Student: The surface this minibinder covers on its target, a winged helix-turn-helix domain-containing protein, spans a strand, the end of a helix and nearby loops.

The target is: MKKTHKNRLVDYLSKHGSITSLEAIRDLGNTRLSATIHTLRHHDKYIIYSDMVEVENRFGGTTKVARYFADKNPISGELRKTIF

The starting binder is: EPLTPEDLFAYRAAKKLVKVMKKVKKKGKFSDDEIDNAKNAIAAIVRRNPKKGDALRGSLKWLKKAIRGKGLSKKEAKKLIKKLKKAVKKLLQ

This is the structural model for those sequences.
């Protein structure tokens, strides 16, 4: 088995297609999502891009967080890799 | 015709790539994160829709130039943005 955080993130992205740091902490116990994404992009060559999204705070305002989107087979969930 | 999930992913990636290109055209250089986003967005477009992605293959020359640290001129960035907008439009058809 590879690194626990890496395997958890791959499984999450296979199911859900995207993730924020808030979701990574809550669901995967990962407080260093950007580092794990860097590994997936550069060591495993997964196709992952990011965009800033707004999420609601408890008082009706919003906070901007990065959401990472993974390219995957929509049926199997298998993450796709770049040839670049 | 409705977009497939793969077309929708490529559409969103293309819009993000346009946004990134607009941010960096003045400075002529990409950060490592911007290069990663641009590279992965193009890969997603080309992989999911080879026919619709062909408009972006000619733009790989400019992306490779930016990756090698030379950046893009304002003219080159404008051409890339135009090609990306055209590719996005084709994905909606």
């Amino acid at each position: 088995m590879k690194k626990t955080h890496k395997n958890r993130l791959v499984d999450y992205l296979s199911k859900h297609g995207s993730i924020t740091s808030l979701e990574a902490i809550r669901d995967l116990g990962n407080t260093r999502l950007s580092a794990t994404i860097h590994t997936l992009r550069h060591h495993d060559k997964y196709i992952i891009y990011s965009d800033m999204v707004e999420v609601e705070n408890r008082f009706g305002g919003t906070t901007k967080v990065a959401r990472y989107f993974a390219d995957k087979n929509p049926i199997s969930g298998e993450l796709r890799k770049t040839i670049f | 015709e409705p977009l497939t999930p793969e077309d929708l992913f490529a559409y969103r990636a293309a819009k993000k790539l346009v946004k990134v290109m607009k941010k960096v055209k003045k400075k002529g250089k990409f950060s490592d994160d911007e290069i990663d986003n641009a590279k992965n967005a193009i890969a997603a477009i080309v992989r999911r829709n080879p026919k619709k992605g062909d408009a972006l293959r000619g733009s790989l020359k400019w992306l490779k130039k930016a990756i090698r640290g030379k950046g893009l001129s304002k003219k080159e960035a404008k051409k890339l943005i135009k090609k990306l907008k055209k590719a996005v439009k084709k994905l909606l058809q």

How do they meet?

Tutor: The binder's first helix rests on target Tyr49, while its second hydrogen-bonds to the strand's backbone and reaches target Phe84. Every structure and binding effect here comes from prediction, not laboratory measurement.

Student: Is my colleague right that F9K/K65R binds more poorly than the start?

Tutor: Yes, far more poorly in the prediction, with no reliable placement. Binder Phe9, on helix one, lies against target Tyr49, Phe69, Ala70 and Asp71, and lysine probably suits that partly aromatic patch badly. Binder Lys65 makes no lasting contact.

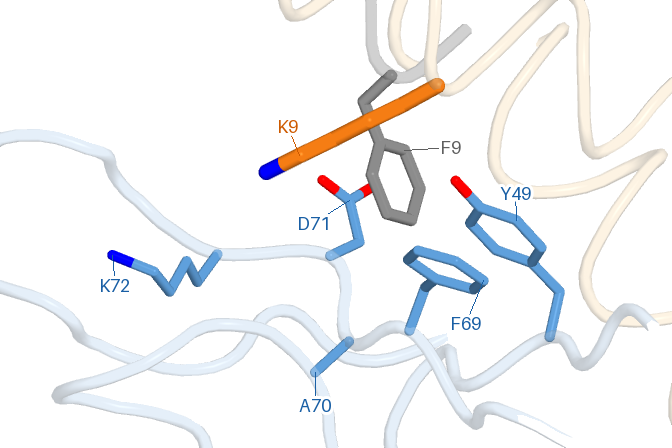
F9K near target Tyr49 and Phe69, with the old side chain gray, the new orange and target residues blue. Only one of the repeated predictions is pictured each time, with dashes for its possible hydrogen bonds; the discussion ignores those that don't recur across predictions.

Student: Does K25Y/A38P/N40H weaken the interaction?

Tutor: Yes, predicted binding weakens, and the pose becomes uncertain. Binder Asn40 originally hydrogen-bonds to the backbone of target Ile48. The other two positions lack stable contacts, but proline may disrupt helix two.

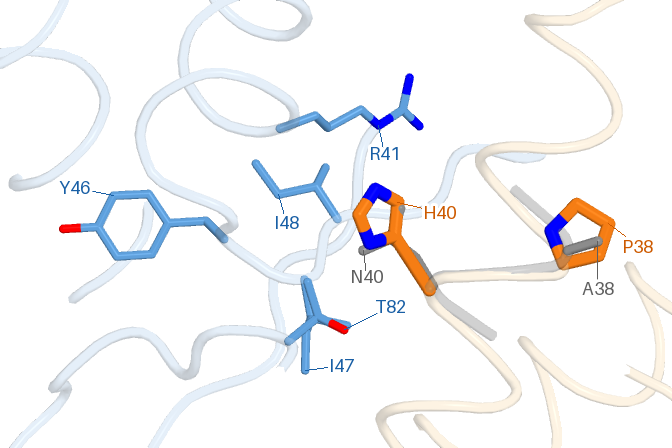
N40H and A38P, with target Ile47 and Ile48.

Student: Should R12L/A44F/R48K be considered a downgrade?

Tutor: Yes, a predicted downgrade, without a dependable pose. Binder Arg12 grazes target Tyr49, and binder Ala44 grazes target Ile47 and Asp71. Phenylalanine might crowd that gap, but such faint contacts explain little.

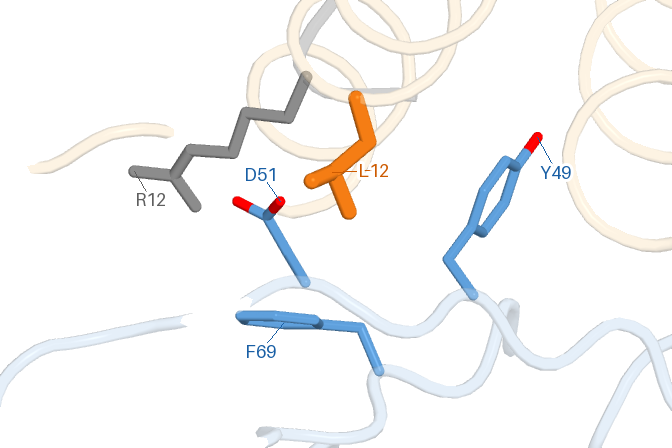
R12L near target Tyr49, Asp51 and Phe69.

Student: Would D36A/A44L/L60H bind better or worse?

Tutor: Far worse, as modelled, with no clear docking. Binder Asp36 meets target Arg41 and hydrogen-bonds to His42, which alanine's side chain cannot do. Binder Leu60, on helix three, touches target Phe84, where histidine may be too polar.

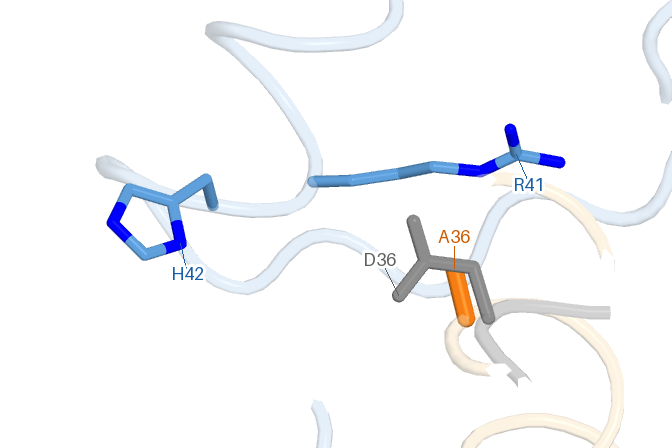
D36A beside target Arg41 and His42.

Student: Is it true that F9K/K16E leaves binding unaffected?

Tutor: No, predicted binding drops sharply and the placement is unresolved. The binder again loses its Phe9 ring, and its Lys16 salt bridge to target Asp51 plausibly turns into repulsion.

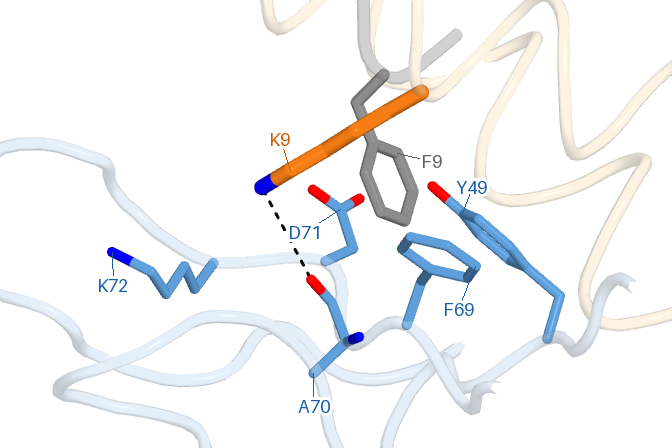
F9K with target Tyr49, Phe69 and Asp71.

Student: Any binding benefit from K16M/K39L/A43V?

Tutor: No predicted benefit or harm, so the start stays. Binder Met16 still lies against target Tyr49 and Asp51, suggesting the salt bridge is dispensable here. Binder Val43 keeps alanine's contacts with target Ile47 and Phe84, while position 39 loses a faint touch on that ring.

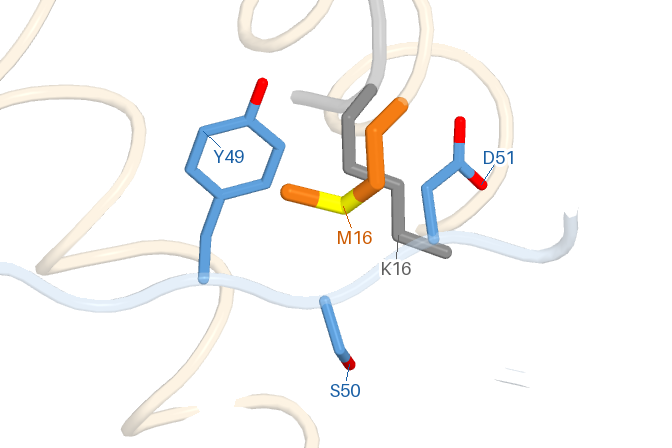
K16M beside target Tyr49 and Asp51.

Student: My colleague expects poorer binding from A13K/K16Q/L60V. Do you agree?

Tutor: Yes, predicted binding is much poorer, with no settled pose. Binder Ala13 sits against target Tyr49, perhaps leaving no room for lysine. The other edits remove the charge facing target Asp51 and shorten a side chain touching target Phe84.

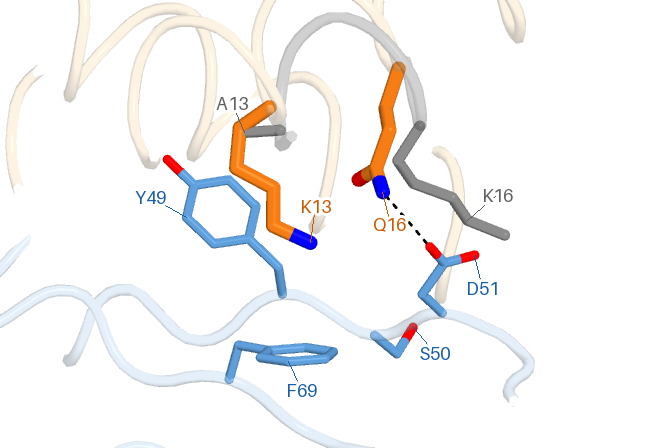
K16Q and A13K near target Tyr49 and Asp51.

Student: Does K25Y/K29G/N40H weaken the interaction?

Tutor: No, the modelled interaction tightens greatly, making this the best design so far, which later edits build on. Binder His40 keeps the hydrogen bond to target Ile48's backbone, adds one to Tyr46's, and contacts Arg41 and Tyr49. The binder shifts: its Phe9 leaves target Tyr49 and Phe69, its Leu3 and Tyr11 reach target Ile83, and its Glu1 replaces Glu6 opposite target Arg80.

Binder Tyr25 and Gly29 make no lasting contact, yet no edit can take sole credit. The earlier K25Y/A38P/N40H design may have suffered from its proline.

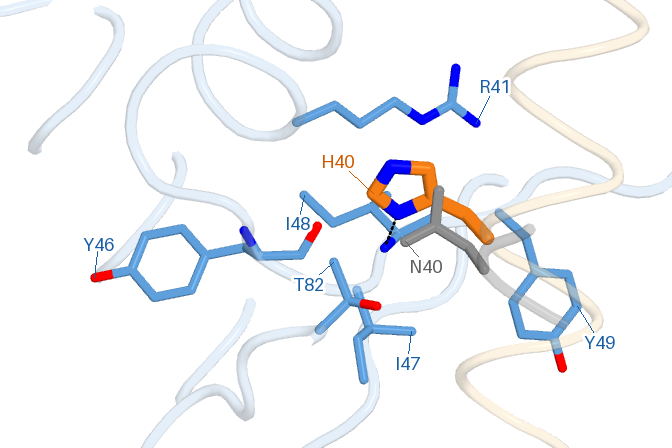
N40H among target Arg41, Tyr46, Ile48 and Tyr49.

Student: Is E1D/N37M/A41I a downgrade from that design?

Tutor: Yes, a large predicted downgrade, with uncertain docking. Binder Asn37 hydrogen-bonds to target Arg41 and Ser50, a role methionine cannot fill. Isoleucine may also crowd target Tyr49, and the shorter aspartate may miss target Arg80.

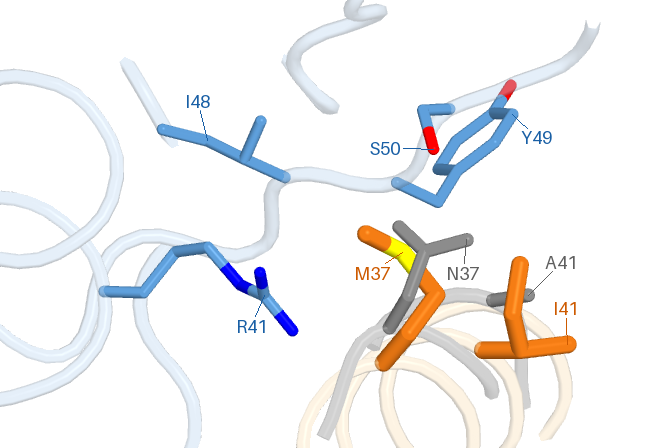
N37M and A41I near target Arg41, Tyr49 and Ser50.

Student: Would K15R/A43E/W62Y bind better or worse than the best design so far?

Tutor: Much worse by prediction, with no trustworthy pose. Binder Ala43 nestles against target Ile47 and Phe84, probably a poor setting for a charge. Binder Lys15 also touches that ring, while binder Trp62 only skims the strand.

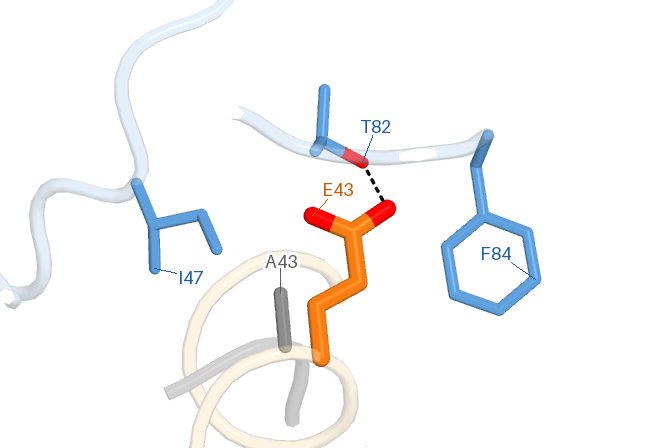
A43E beside target Ile47 and Phe84.

Student: Would R47K/W62Q leave binding unaffected?

Tutor: No, computed binding falls steeply and no clear pose emerges. Binder Arg47 lies against target Asp71 and Arg80. Lysine keeps its charge, so arginine's shape or the lost tryptophan may matter; the contacts cannot say which.

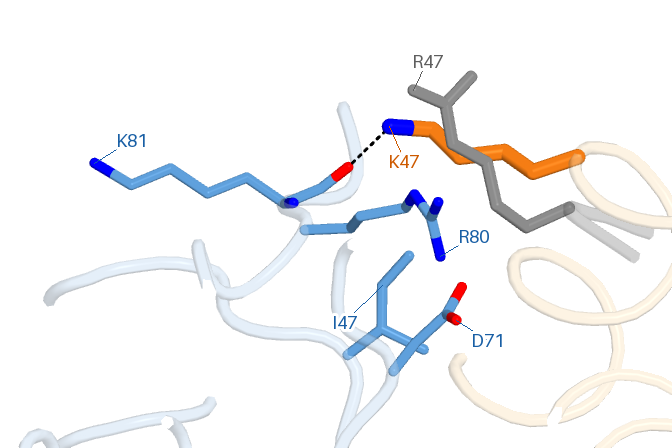
R47K near target Asp71 and Arg80.

Student: Any benefit from A14R/N37Y/R47E?

Tutor: None; it is a major predicted liability, without reliable docking. Arginine replaces a small side chain against target Phe84, tyrosine probably disrupts binder Asn37's hydrogen bonds, and glutamate may repel target Asp71.

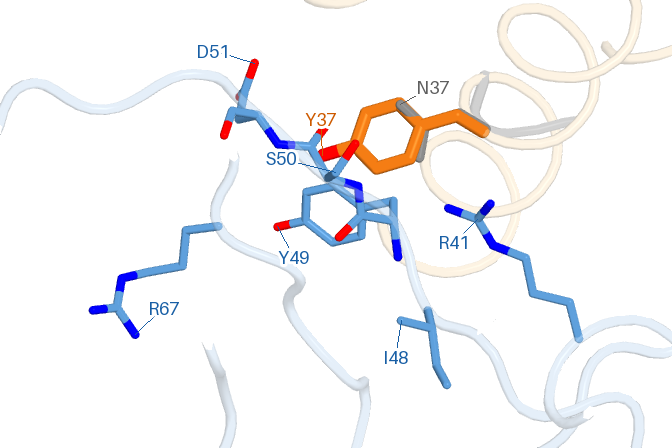
N37Y laid onto the earlier design's pose, with target Arg41, Tyr49 and Ser50.

Student: Does K15E/V18T/N37K bind more poorly, as my colleague suspects?

Tutor: Yes, far more poorly in the model, and its placement is doubtful. Binder Lys15 and Val18 both contact target Phe84, which may favor their hydrocarbon over the replacements. Binder Lys37 would also bring a positive charge near target Arg41.

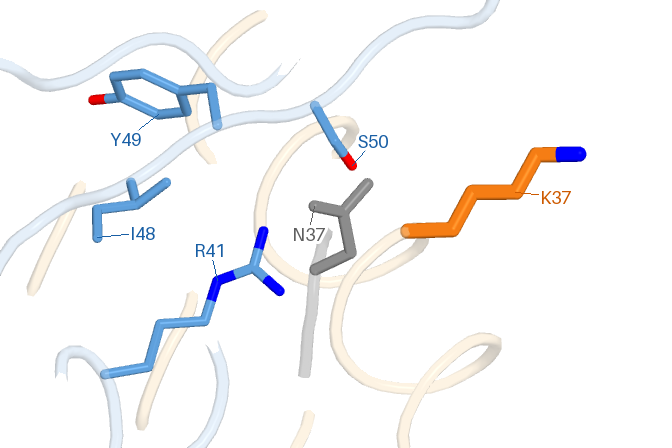
N37K near target Arg41 and Ser50.

Student: Does H40Q/G69S weaken the interaction?

Tutor: No, it is predicted to tighten, and both edits carry forward. Binder Gln40 retains contact with target Arg41, Ile48 and Tyr49, including the Ile48 backbone hydrogen bond, but loses the bond to Tyr46. Position 69, on helix three, has no stable contact before or after, so the contacts leave the gain unexplained.

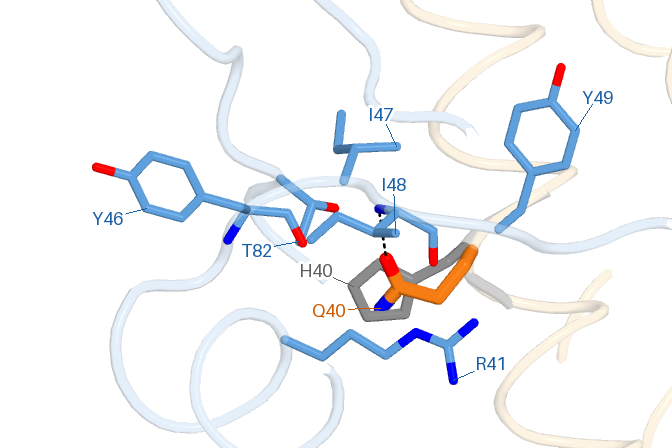
H40Q among target Arg41, Tyr46, Ile48 and Tyr49.

Student: Should D36E/N37Q/R48L count as a downgrade from this one?

Tutor: Yes, a severe computed downgrade, with no firm pose. Lengthening binder Asp36 and Asn37 may misalign their bonds to target Arg41, His42 and Ser50. Leucine also removes binder Arg48's salt bridge to target Asp71.

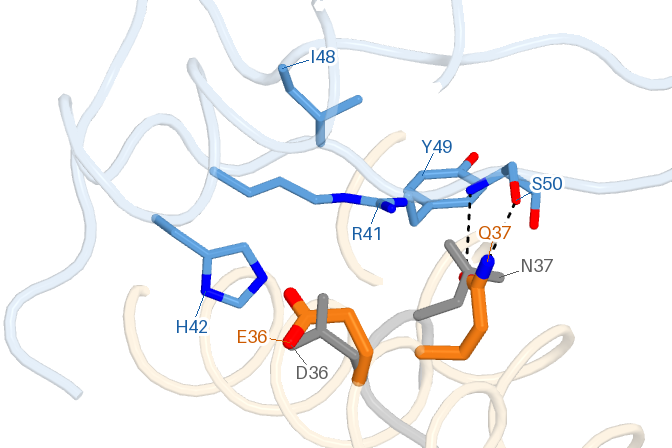
N37Q and D36E near target Arg41, His42 and Ser50.

Student: Would K15W/W62N bind better or worse?

Tutor: Far worse, as predicted. Binder Trp15 lacks lysine's contact with target Phe84, and binder Asn62 no longer brushes the strand. The binder shifts, returning its Phe9 to target Tyr49 and giving up contacts with target Arg80 and Ile83.

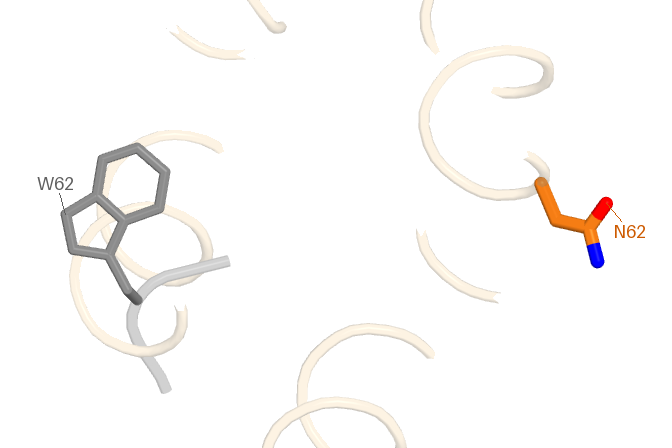
W62N, with the old binder laid onto the new pose and no target residue close enough to draw.

Student: Is binding unaffected by E1M/A44L?

Tutor: No, it is expected to drop greatly. Binder Met1 loses glutamate's bonds to target Asn73 and Arg80. Binder Leu44 reaches target Ile47 and Asp71 besides Tyr49, but may act as a wedge, since binder Ala41 leaves target Tyr49 and binder Val18 leaves target Phe84.

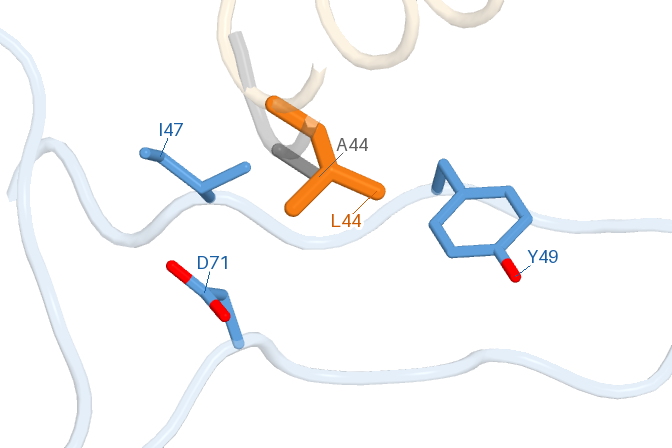
A44L beside target Ile47, Tyr49 and Asp71.

Student: Any benefit from L8M/A43L/R47L?

Tutor: None; the predicted cost is large. Binder Leu43 still meets target Ile47 and Phe84, but binder Ala14 and Val18 lose that ring, perhaps pushed off by the bulk. Binder Leu47 gives up target Asp71 and Arg80, and position 8 loses a glancing contact with target Ile83.

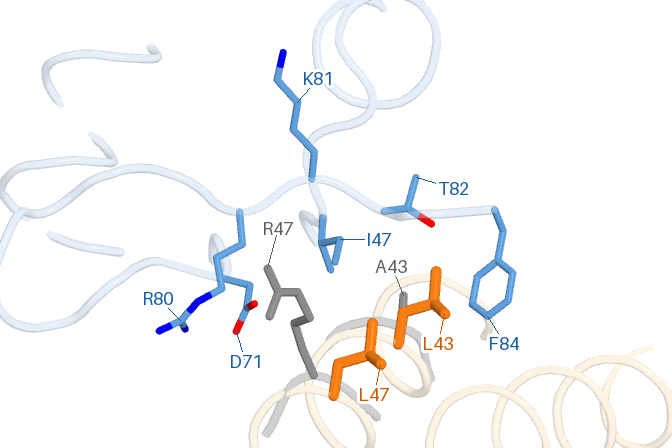
A43L and R47L with target Ile47, Asp71, Arg80 and Phe84.

Student: My colleague thinks A14V/A41P binds more poorly. Is that so?

Tutor: Yes, much more poorly by prediction, with no convincing placement. These alanines sit against target Phe84 and Tyr49 respectively. Valine may crowd the first contact, and proline may distort helix two at the second.

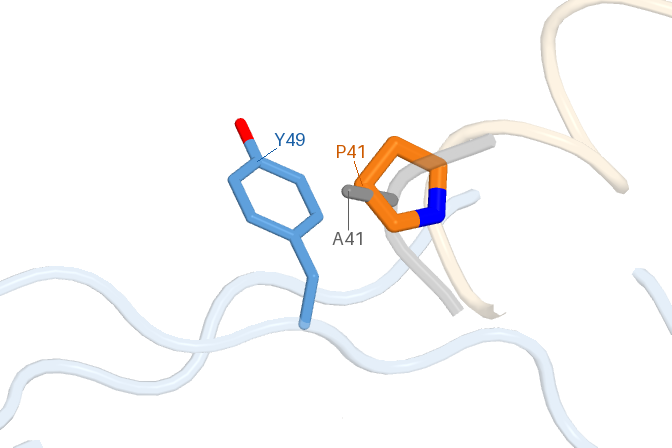
A41P beside target Tyr49.

Student: Which design is best overall?

Tutor: The one carrying K25Y/K29G/N40Q/G69S, predicted to bind far better than the start, with a confidently modelled interface.

Its sequence is: EPLTPEDLFAYRAAKKLVKVMKKVYKKGGFSDDEIDNAKQAIAAIVRRNPKKGDALRGSLKWLKKAIRSKGLSKKEAKKLIKKLKKAVKKLLQ

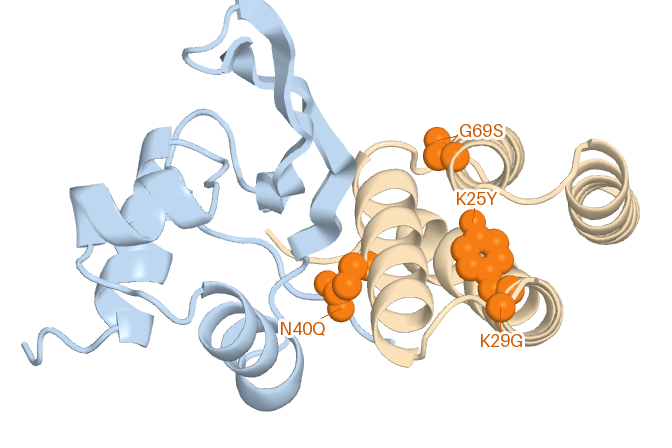
The final complex, with the target pale blue, the binder pale orange and side chains differing from the start as orange spheres.

Student: What does this target want from a binder?

Tutor: The predictions favor polar side chains on helix two: binder Asp36 facing target Arg41 and His42, with binder Asn37 and Gln40 hydrogen-bonding to the strand's backbone. They favor small alanines at binder positions 14, 41, 43 and 44, and hydrocarbon from binder Leu3, Tyr11, Lys15, Val18 and Ile42 around target Ile83 and Phe84. Binder Glu1 pairs with target Arg80, and binder Arg47 and Arg48 meet target Asp71.

Because the edits come in groups, individual preferences remain inferences. Still, the predictions favor keeping binder Asn37 and Trp62, and avoiding proline in helix two, new charges against target Phe84, and large side chains at those alanines, although valine appears tolerated at 43 in the starting design.